# Design review: a nanobody against a PqqD family peptide modification chaperone

The target is a PqqD family peptide modification chaperone from an Actinomycetes bacterium.

Target sequence: MVIWSRAGNVLWRSVPGYLVLATDGGTPSEVFGSGSEVWELLQHPVETEALVTALAEAYSTTVELVRPAVERLLEQLLAGGYVEQTG

Starting nanobody, numbered sequentially along the chain: QVQLQESGGGLVQAGSSLRLACAATGSISSFYAMGWYRQAPGKQRGMVAIILRDGSTLYADSVKGRFTISRDNAKNTVYLQMNSLKPEDTATYYCHAVRSRGPILGDDADAYWGQGTQVTVSS

The two are predicted to dock like this:
């Protein structure tokens, strides 16, 4: 069971369909599509399955279709230093 | 095809002000975001300021309170007002814009960069 949360010291802004993230004045990351909704859900610590379930409901689709994209995004956010994981 | 043209750079003394402009060849109201990035020799390109289509703004901590980003949709132009310039602000400044390209769930967008304008701040 993995719990995700936003890292400290992340600058960000979003509009529907677009999110920009930055740390330490470096090159920001731009995230498109449902990534902004993942970031919104991360404002509180959240389990991977809860993220997947929430997005599947929001897009009226199945968790199986959503899970690979959510997991890939979370890995990218972790590699960029924008999120932390526990558990 | 969108093109971005920067202007307003130059050589100034510390404490001076400059105003950069970035003119686009199409309507900027359709962009998700426009902004300014900068790169000094030997450093990575870093964000300076971004303005999103809803008017919200994001600034690097090093420029907060000194720089202001704004846009004029009628002129298809985004501005960076740079006050209280320091030698550490010396860099090539690039305009950046991101436009939606695909459906609501798409991960793709079109990203555009200008050619850059040099800002040099002497002590």
């Amino acid at each position: 069971m993995v719990i995700w949360s936003r890292a400290g010291n992340v600058l960000w802004r979003s509009v529907p369909g677009y999110l920009v993230l930055a740390t330490d004045g470096g090159t920001p990351s731009e995230v498109f599509g449902s990534g902004s909704e993942v970031w919104e859900l991360l404002q509180h610590p959240v389990e991977t399955e809860a993220l997947v379930t929430a997005l599947a409901e929001a897009y009226s689709t199945t968790v199986e279709l959503v899970r690979p994209a959510v997991e890939r995004l979370l890995e990218q956010l972790l590699a960029g230093g924008y999120v932390e994981q526990t558990g | 095809q969108v093109q971005l043209q920067e202007s307003g750079g130059g050589l100034v003394q510390a404490g001076s002000s400059l105003r950069l402009a970035c003119a686009a060849t199409g309507s900027i109201s359709s962009f998700y975001a426009m902004g300014w990035y900068r790169q000094a020799p030997g450093k990575q390109r870093g964000m300076v300021a971004i303005i999103l289509r809803d008017g919200s703004t994001l600034y690097a901590d090093s420029v907060k309170g000194r720089f202001t980003i704004s846009r004029d949709n009628a002129k298809n132009t985004v501005y960076l007002q740079m006050n209280s310039l320091k030698p550490e602000d010396t860099a090539t400044y690039y305009c950046h814009a991101v436009r939606s390209r695909g459906p609501i769930l798409g991960d793709d967008a079109d990203a555009y960069w200008g050619q850059g304008t040099q800002v040099t701040v002497s002590s």

Every structure and every binding outcome below was computed from modeled complexes of the two proteins; none was measured.

## Trial 1: asparagine in place of Tyr32

Putting asparagine in place of Tyr32, in the nanobody's CDR1, was predicted to improve binding, and the mutation was carried into the new parent. Tyr32 had lain against the target's Gly17 and Tyr18. Asn32 kept the contact with Tyr18, gave up the one with Gly17, and gained a hydrogen bond from its side chain to the backbone of the target's Pro16. A likely reason is that a small polar side chain can satisfy exposed backbone there, which the tyrosine was not doing.

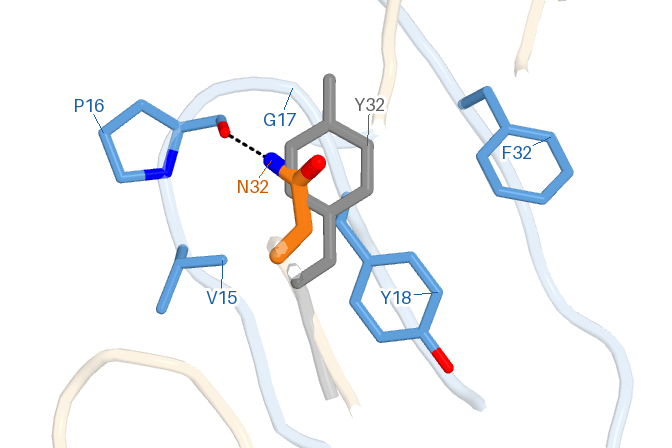
Asparagine (orange) in place of the binder's Tyr32 (gray), with the target's Pro16, Gly17 and Tyr18 among the residues in blue. Only one of the repeated predictions is pictured each time, with dashes for its possible hydrogen bonds; some don't hold up in repeat predictions, and the text doesn't count them.

## Trial 2: phenylalanine in place of Leu52 and Leu58

With phenylalanine in place of both Leu52 and Leu58 in CDR2, the nanobody was predicted to bind far more weakly than the parent, which was kept. In the parent, Leu52 sat against the target's Arg13, Ser14, Val15 and Tyr18, while Leu58 covered Leu11 and Val20. The double mutant gave no dependable placement, so its new contacts cannot be described. Phenylalanine is as apolar as leucine but larger, and the added bulk may have been too much. Which of the two mutations did the harm cannot be told from this pair.

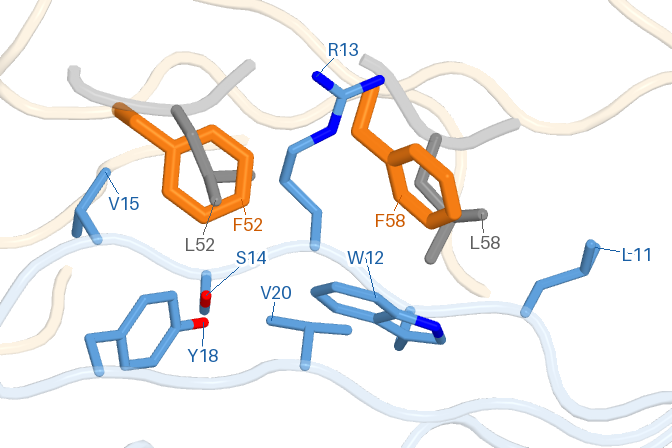
Phenylalanine in place of the binder's Leu52 and Leu58, shown with target residues including Leu11, Arg13, Val15, Tyr18 and Val20.

## Trial 3: isoleucine in place of Leu52

Isoleucine in place of Leu52 alone was also predicted to impair binding severely, and the parent stood. The leucine's contacts were again those with the target's Arg13, Ser14, Val15 and Tyr18; the model did not settle on a trustworthy position for the isoleucine. The two side chains have the same number of atoms and are similarly apolar, differing in where they branch. This suggests that shape matters at position 52, and not just greasiness.

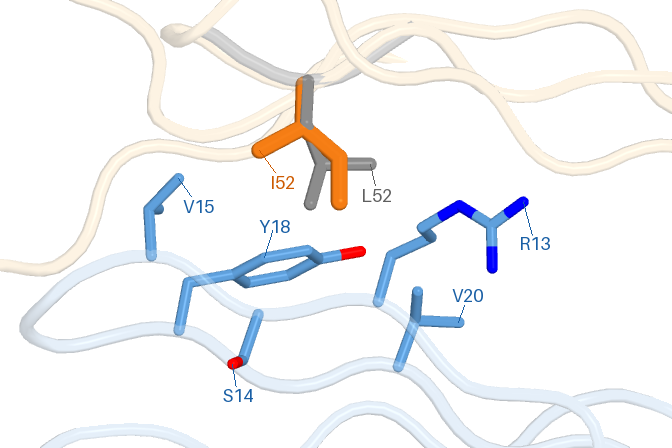
Isoleucine in place of the binder's Leu52, near the target's Arg13, Ser14, Val15 and Tyr18.

## Trial 4: valine in place of Leu58

Valine in place of Leu58 was predicted to bind much more weakly than the parent, so the leucine stayed. Leu58 had rested on the target's Leu11 and Val20, both apolar. Valine is apolar too, but one carbon shorter, and it may not have filled the same space. That remains a guess, since the modeled complex was too uncertain to show where valine would go.

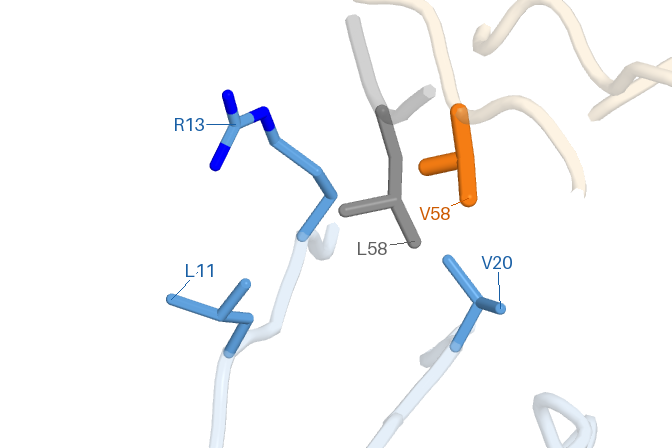
Valine in place of the binder's Leu58, with the target's Leu11, Arg13 and Val20.

## Trial 5: arginine in place of Asn32 and glutamate in place of Thr57

This pair, arginine for Asn32 in CDR1 and glutamate for Thr57 in CDR2, was predicted to impair binding by a wide margin. The parent was retained. Asn32 had bonded through its side chain to the backbone of the target's Pro16 and touched Tyr18; Thr57 had made a hydrogen bond from its own backbone to the target's Arg13. Neither new side chain could be placed reliably. Arginine is much longer than asparagine and carries a charge, which may have cost the compact contact at Pro16, but the glutamate could equally be to blame.

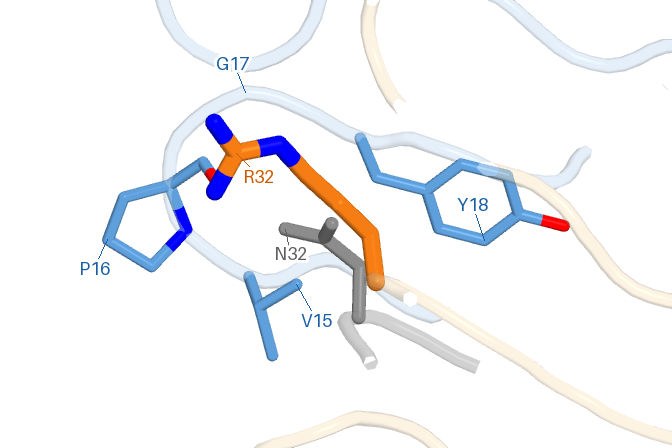
Arginine in place of the binder's Asn32, near the target's Val15, Pro16, Gly17 and Tyr18.

## Trial 6: glutamate in place of Asp107 and valine in place of Ala109

Glutamate for Asp107 together with valine for Ala109, both in CDR3, was predicted to bind more weakly than the parent, though not drastically so. Neither mutation was kept. Asp107 had made only a marginal contact with the target's Phe32, and Glu107 made no lasting one. Val109 still lay against Phe32, as the alanine had. Those small differences do not explain the loss, and the two mutations were not separated.

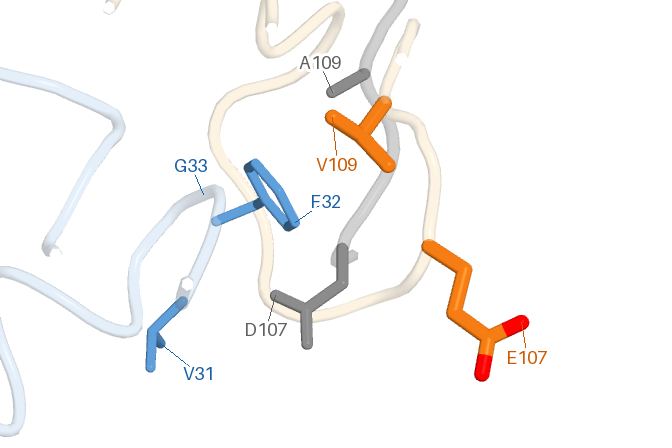
Valine in place of the binder's Ala109 and glutamate in place of Asp107, beside the target's Val31, Phe32 and Gly33.

## Trial 7: aspartate in place of Ala109

Aspartate in place of Ala109 was predicted to weaken binding greatly, and the parent carried on unchanged. The alanine is a small apolar residue resting on the target's Phe32. Aspartate brings a negative charge to that aromatic ring, which probably suits it poorly. No firm pose emerged for the mutant, so the clash in character is inferred from the parent's contacts.

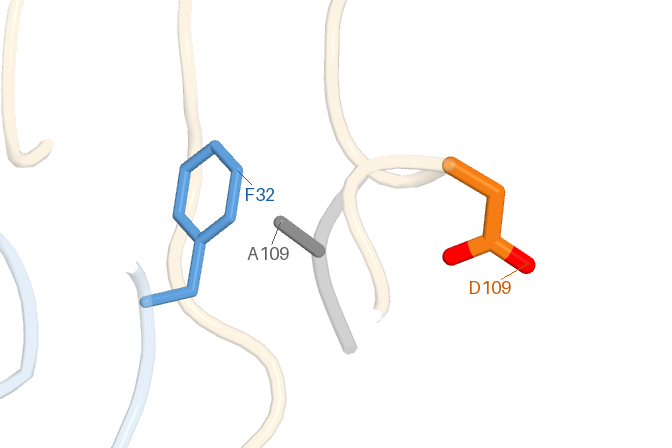
Aspartate in place of the binder's Ala109, laid onto the earlier design's pose beside the target's Phe32.

## Trial 8: tyrosine in place of Ile50 and glycine in place of Asp107

Tyrosine for Ile50 in CDR2, combined with glycine for Asp107 in CDR3, was predicted to impair binding, and the parent was kept. On contacts alone this is surprising. Ile50 had touched only the target's Val20, whereas Tyr50 kept that contact and added both packing and a hydrogen bond to Glu30. Gly107 grazed Phe32 much as the aspartate had. The visible gains evidently did not pay for whatever was lost, and the contacts do not show what that was.

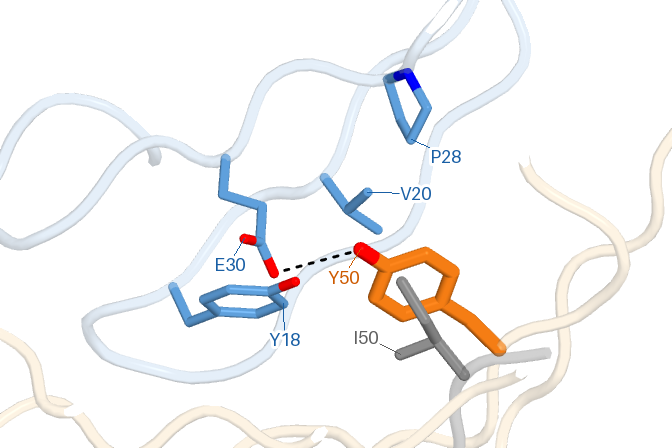
Tyrosine in place of the binder's Ile50, with the target's Tyr18, Val20, Pro28 and Glu30.

## Trial 9: serine in place of Leu52

Serine in place of Leu52 was predicted to bind about as tightly as the parent, which therefore stayed in use. The result came with a shift of the whole pose. Ser52 traded the leucine's packing on Arg13, Ser14, Val15 and Tyr18 for a side-chain hydrogen bond to the backbone of the target's Pro16. Elsewhere, the binder's Tyr37 gained a hydrogen bond to Glu30 and Ile50 reached Tyr18, while Asn32 and Ala33 lost their packing on Tyr18 and Met47 left Pro28. The gains and losses seem to have roughly balanced.

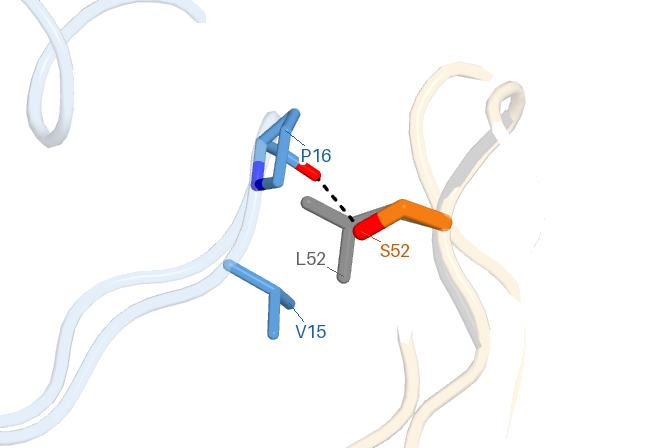
Serine in place of the binder's Leu52, with the old binder laid onto the new pose near the target's Val15 and Pro16.

## Trial 10: glutamine in place of Leu52

Glutamine in place of Leu52 was predicted to bind far more weakly, leaving the parent as it was. Glutamine is long like leucine but ends in a polar amide, and placing that amide against the target's Val15 and Tyr18, where leucine had packed, was probably unfavorable. The modeled position was too unsure to reveal any replacement contact of the kind serine found.

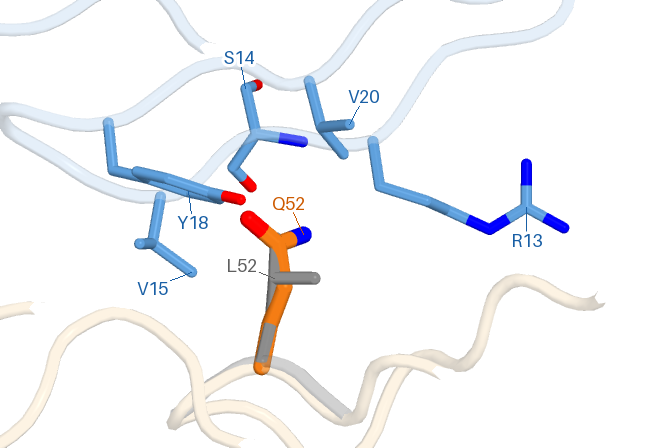
Glutamine in place of the binder's Leu52, laid onto the earlier design's pose near the target's Arg13, Ser14, Val15 and Tyr18.

## Trial 11: asparagine in place of Leu105 and lysine in place of Ala109

With asparagine for Leu105 and lysine for Ala109, both in CDR3, binding was predicted to suffer badly, and neither mutation went forward. Leu105 had lain on the target's Ser34, and Ala109 on Phe32. Both changes put a polar or charged side chain where an apolar one had been, a plausible cause of the loss. The pair cannot say which mattered more, and neither new side chain had a position worth interpreting.

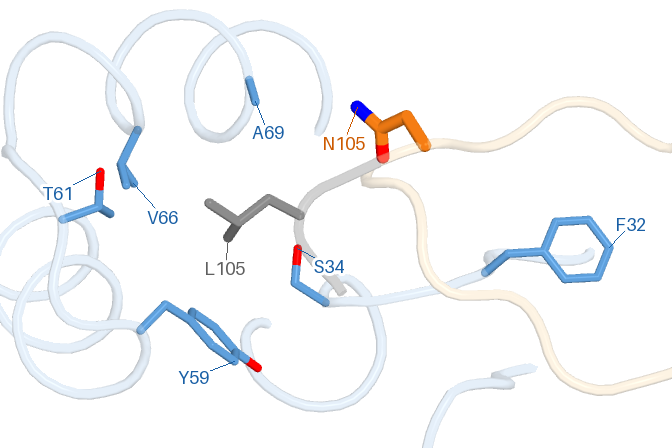
Asparagine in place of the binder's Leu105, laid onto the earlier design's pose near the target's Ser34, Tyr59, Val66 and Ala69.

## Trial 12: threonine in place of Leu52 and leucine in place of Pro103

Threonine for Leu52 along with leucine for Pro103 was predicted to impair binding heavily; the parent was kept. Pro103, in CDR3, had no lasting contact with the target, whereas Leu52 had its usual four neighbors: Arg13, Ser14, Val15 and Tyr18. Threonine is smaller and more polar than leucine and may have covered them poorly. Still, replacing a proline can alter a loop, so the second mutation may have contributed. The uncertain model does not settle it.

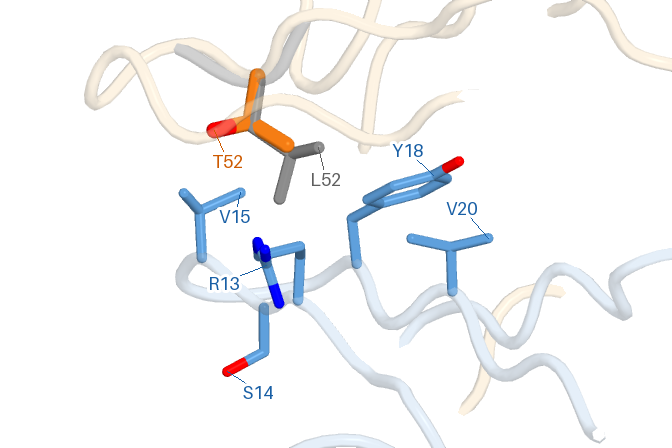
Threonine in place of the binder's Leu52, laid onto the earlier design's pose near the target's Arg13, Ser14, Val15 and Tyr18.

## Trial 13: serine in place of Arg53 and phenylalanine in place of Leu105

Serine for Arg53 in CDR2 and phenylalanine for Leu105 in CDR3 were together predicted to bind far more tightly, and both entered the new parent. Arg53 had only brushed the target's Val15, and Ser53 did the same. Leu105 had touched Ser34 alone, whereas Phe105 packed on Ser34, Tyr59, Leu65, Val66 and Ala69. Its large aromatic side chain probably suits this mostly apolar helical surface. The binder's Tyr37 also gained a hydrogen bond to Glu30, and Met47 reached Val20 and Glu30, while Ile104 lost Tyr59. The contacts point toward Phe105, but the two mutations were not tested apart.

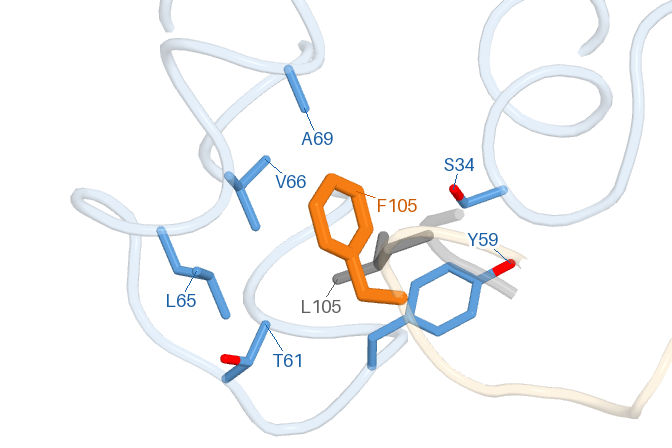
Phenylalanine in place of the binder's Leu105, with the target's Ser34, Tyr59, Leu65, Val66 and Ala69.

## Trial 14: valine in place of Ile50

Valine in place of Ile50 was predicted to improve binding over the parent from trial 13, and it was carried forward. Both side chains packed on the target's Val20, so the listed contacts do not account for the gain. Valine is slightly smaller and just as apolar in character; a little less bulk may simply fit better here.

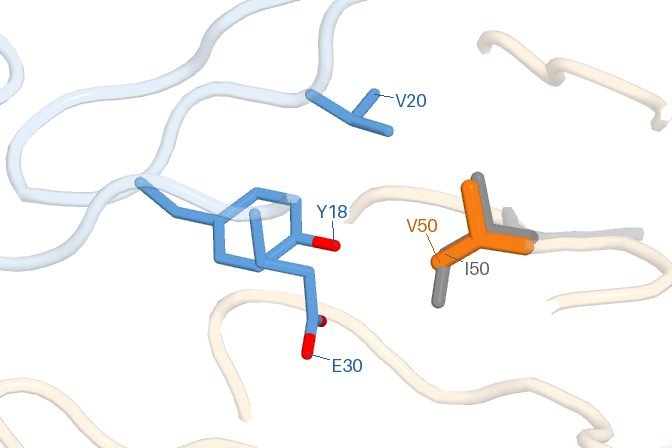
Valine in place of the binder's Ile50, near the target's Tyr18, Val20 and Glu30.

## Trial 15: leucine in place of Val98

Leucine in place of Val98, in CDR3, was predicted to bind far more weakly, so valine remained in the parent. Val98 packed on two aromatic residues of the target, Tyr18 and Phe32. Leucine is equally apolar but one carbon larger, which suggests there is little spare room at this point. The mutant's own arrangement could not be read with any assurance.

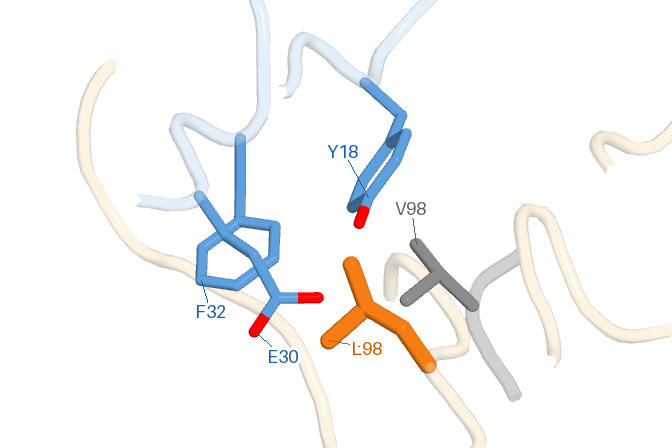
Leucine in place of the binder's Val98, beside the target's Tyr18, Glu30 and Phe32.

## Trial 16: serine in place of Thr57

Serine in place of Thr57 was predicted to leave binding essentially unchanged, and the parent kept its threonine. Before and after, residue 57 made a hydrogen bond from its backbone to the target's Arg13. Because the side chain does not make that bond, a modest change such as losing a methyl group would be expected to matter little.

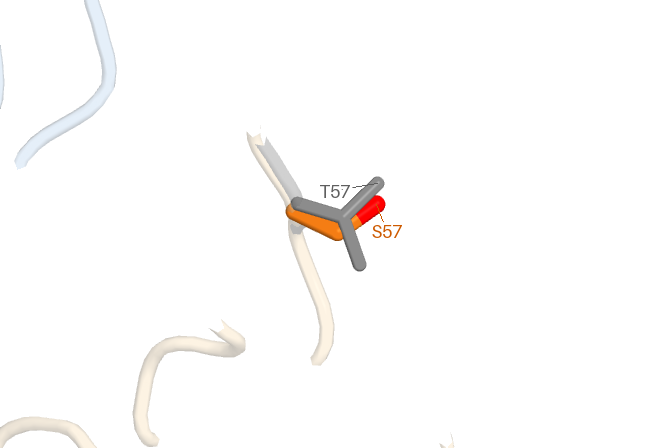
Serine in place of the binder's Thr57, with no target residue close enough to be drawn.

## Trial 17: histidine in place of Leu58

Histidine in place of Leu58 was predicted to impair binding severely, and the mutation was dropped. In this parent, Leu58 packed on the target's Leu11, Trp12, Arg13, Val20 and Pro28, a broader set than earlier. Histidine's polar ring is probably a poor match for such largely apolar company. No reliable pose was available to show how it might have adapted.

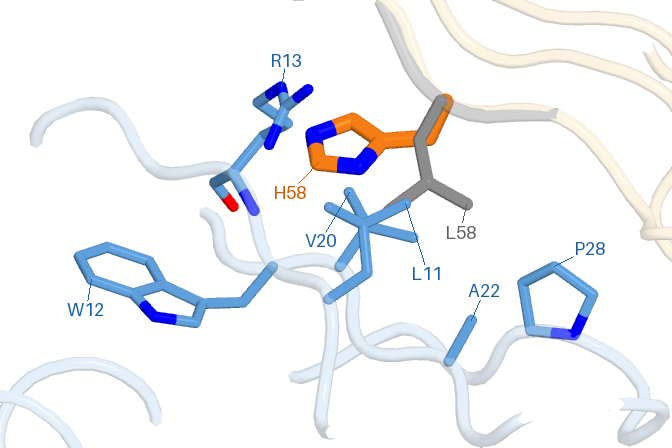
Histidine in place of the binder's Leu58, laid onto the earlier design's pose near the target's Leu11, Trp12, Arg13, Val20 and Pro28.

## Trial 18: tyrosine in place of Asp54

Tyrosine in place of Asp54, in CDR2, was predicted to bind much more weakly than the parent, which kept the aspartate. Asp54 had packed against the target's Val15. Tyrosine is far bulkier, and may not fit in the space the aspartate occupied, though the model gave no clear view of it.

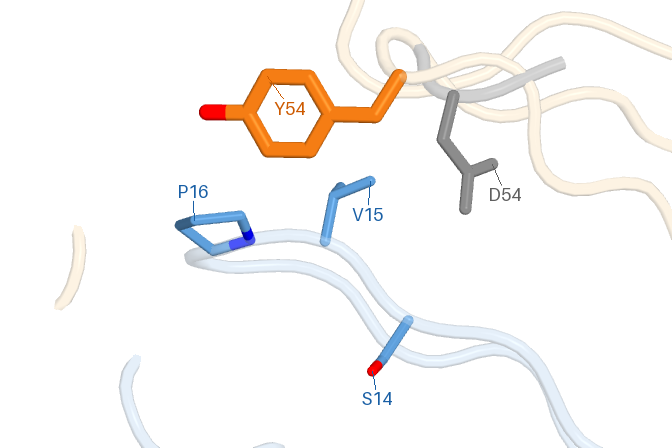
Tyrosine in place of the binder's Asp54, near the target's Ser14, Val15 and Pro16.

## The resulting design

The best design overall was the parent set in trial 14. It carries asparagine at 32, valine at 50, serine at 53 and phenylalanine at 105, and is predicted to bind far more tightly than the starting nanobody.

Final sequence: QVQLQESGGGLVQAGSSLRLACAATGSISSFNAMGWYRQAPGKQRGMVAVILSDGSTLYADSVKGRFTISRDNAKNTVYLQMNSLKPEDTATYYCHAVRSRGPIFGDDADAYWGQGTQVTVSS

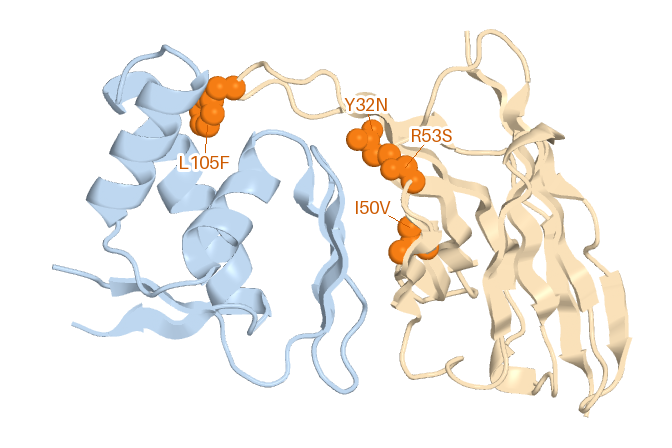
The whole final complex, with the target in pale blue, the binder in pale orange, and the side chains that differ from the start as orange spheres.

## What this target wants from a binder

The predictions favor an apolar core in CDR2. Leucine at 58, against the target's Leu11, Trp12, Arg13, Val20 and Pro28, is best left alone: valine and histidine each did badly there, as did phenylalanine in a pair. Leucine at 52 is nearly as demanding. Isoleucine and glutamine failed, and phenylalanine and threonine failed in pairs; only serine held level, by way of a shifted pose. At 50, a compact apolar side chain against Val20 is favored, with valine ahead of isoleucine. Tyrosine there lost despite its added contacts, though it was tried alongside another mutation.

In CDR3, a large aromatic residue at 105 looks valuable against Ser34, Tyr59, Val66 and Ala69, with the caution that it arrived together with Ser53. Position 98 favors valine against Tyr18 and Phe32, and 109 favors small, uncharged alanine: aspartate failed alone, and lysine and valine lost in pairs.

In CDR1, asparagine at 32 is favored for its bond to the backbone of Pro16. Threonine or serine serves at 57, where the binder's backbone bonds to Arg13. Aspartate at 54 should not give way to tyrosine.

Above all, the predictions warn against adding bulk, charge or polarity where a snug apolar side chain already packs, and against judging a mutation by its number of contacts alone.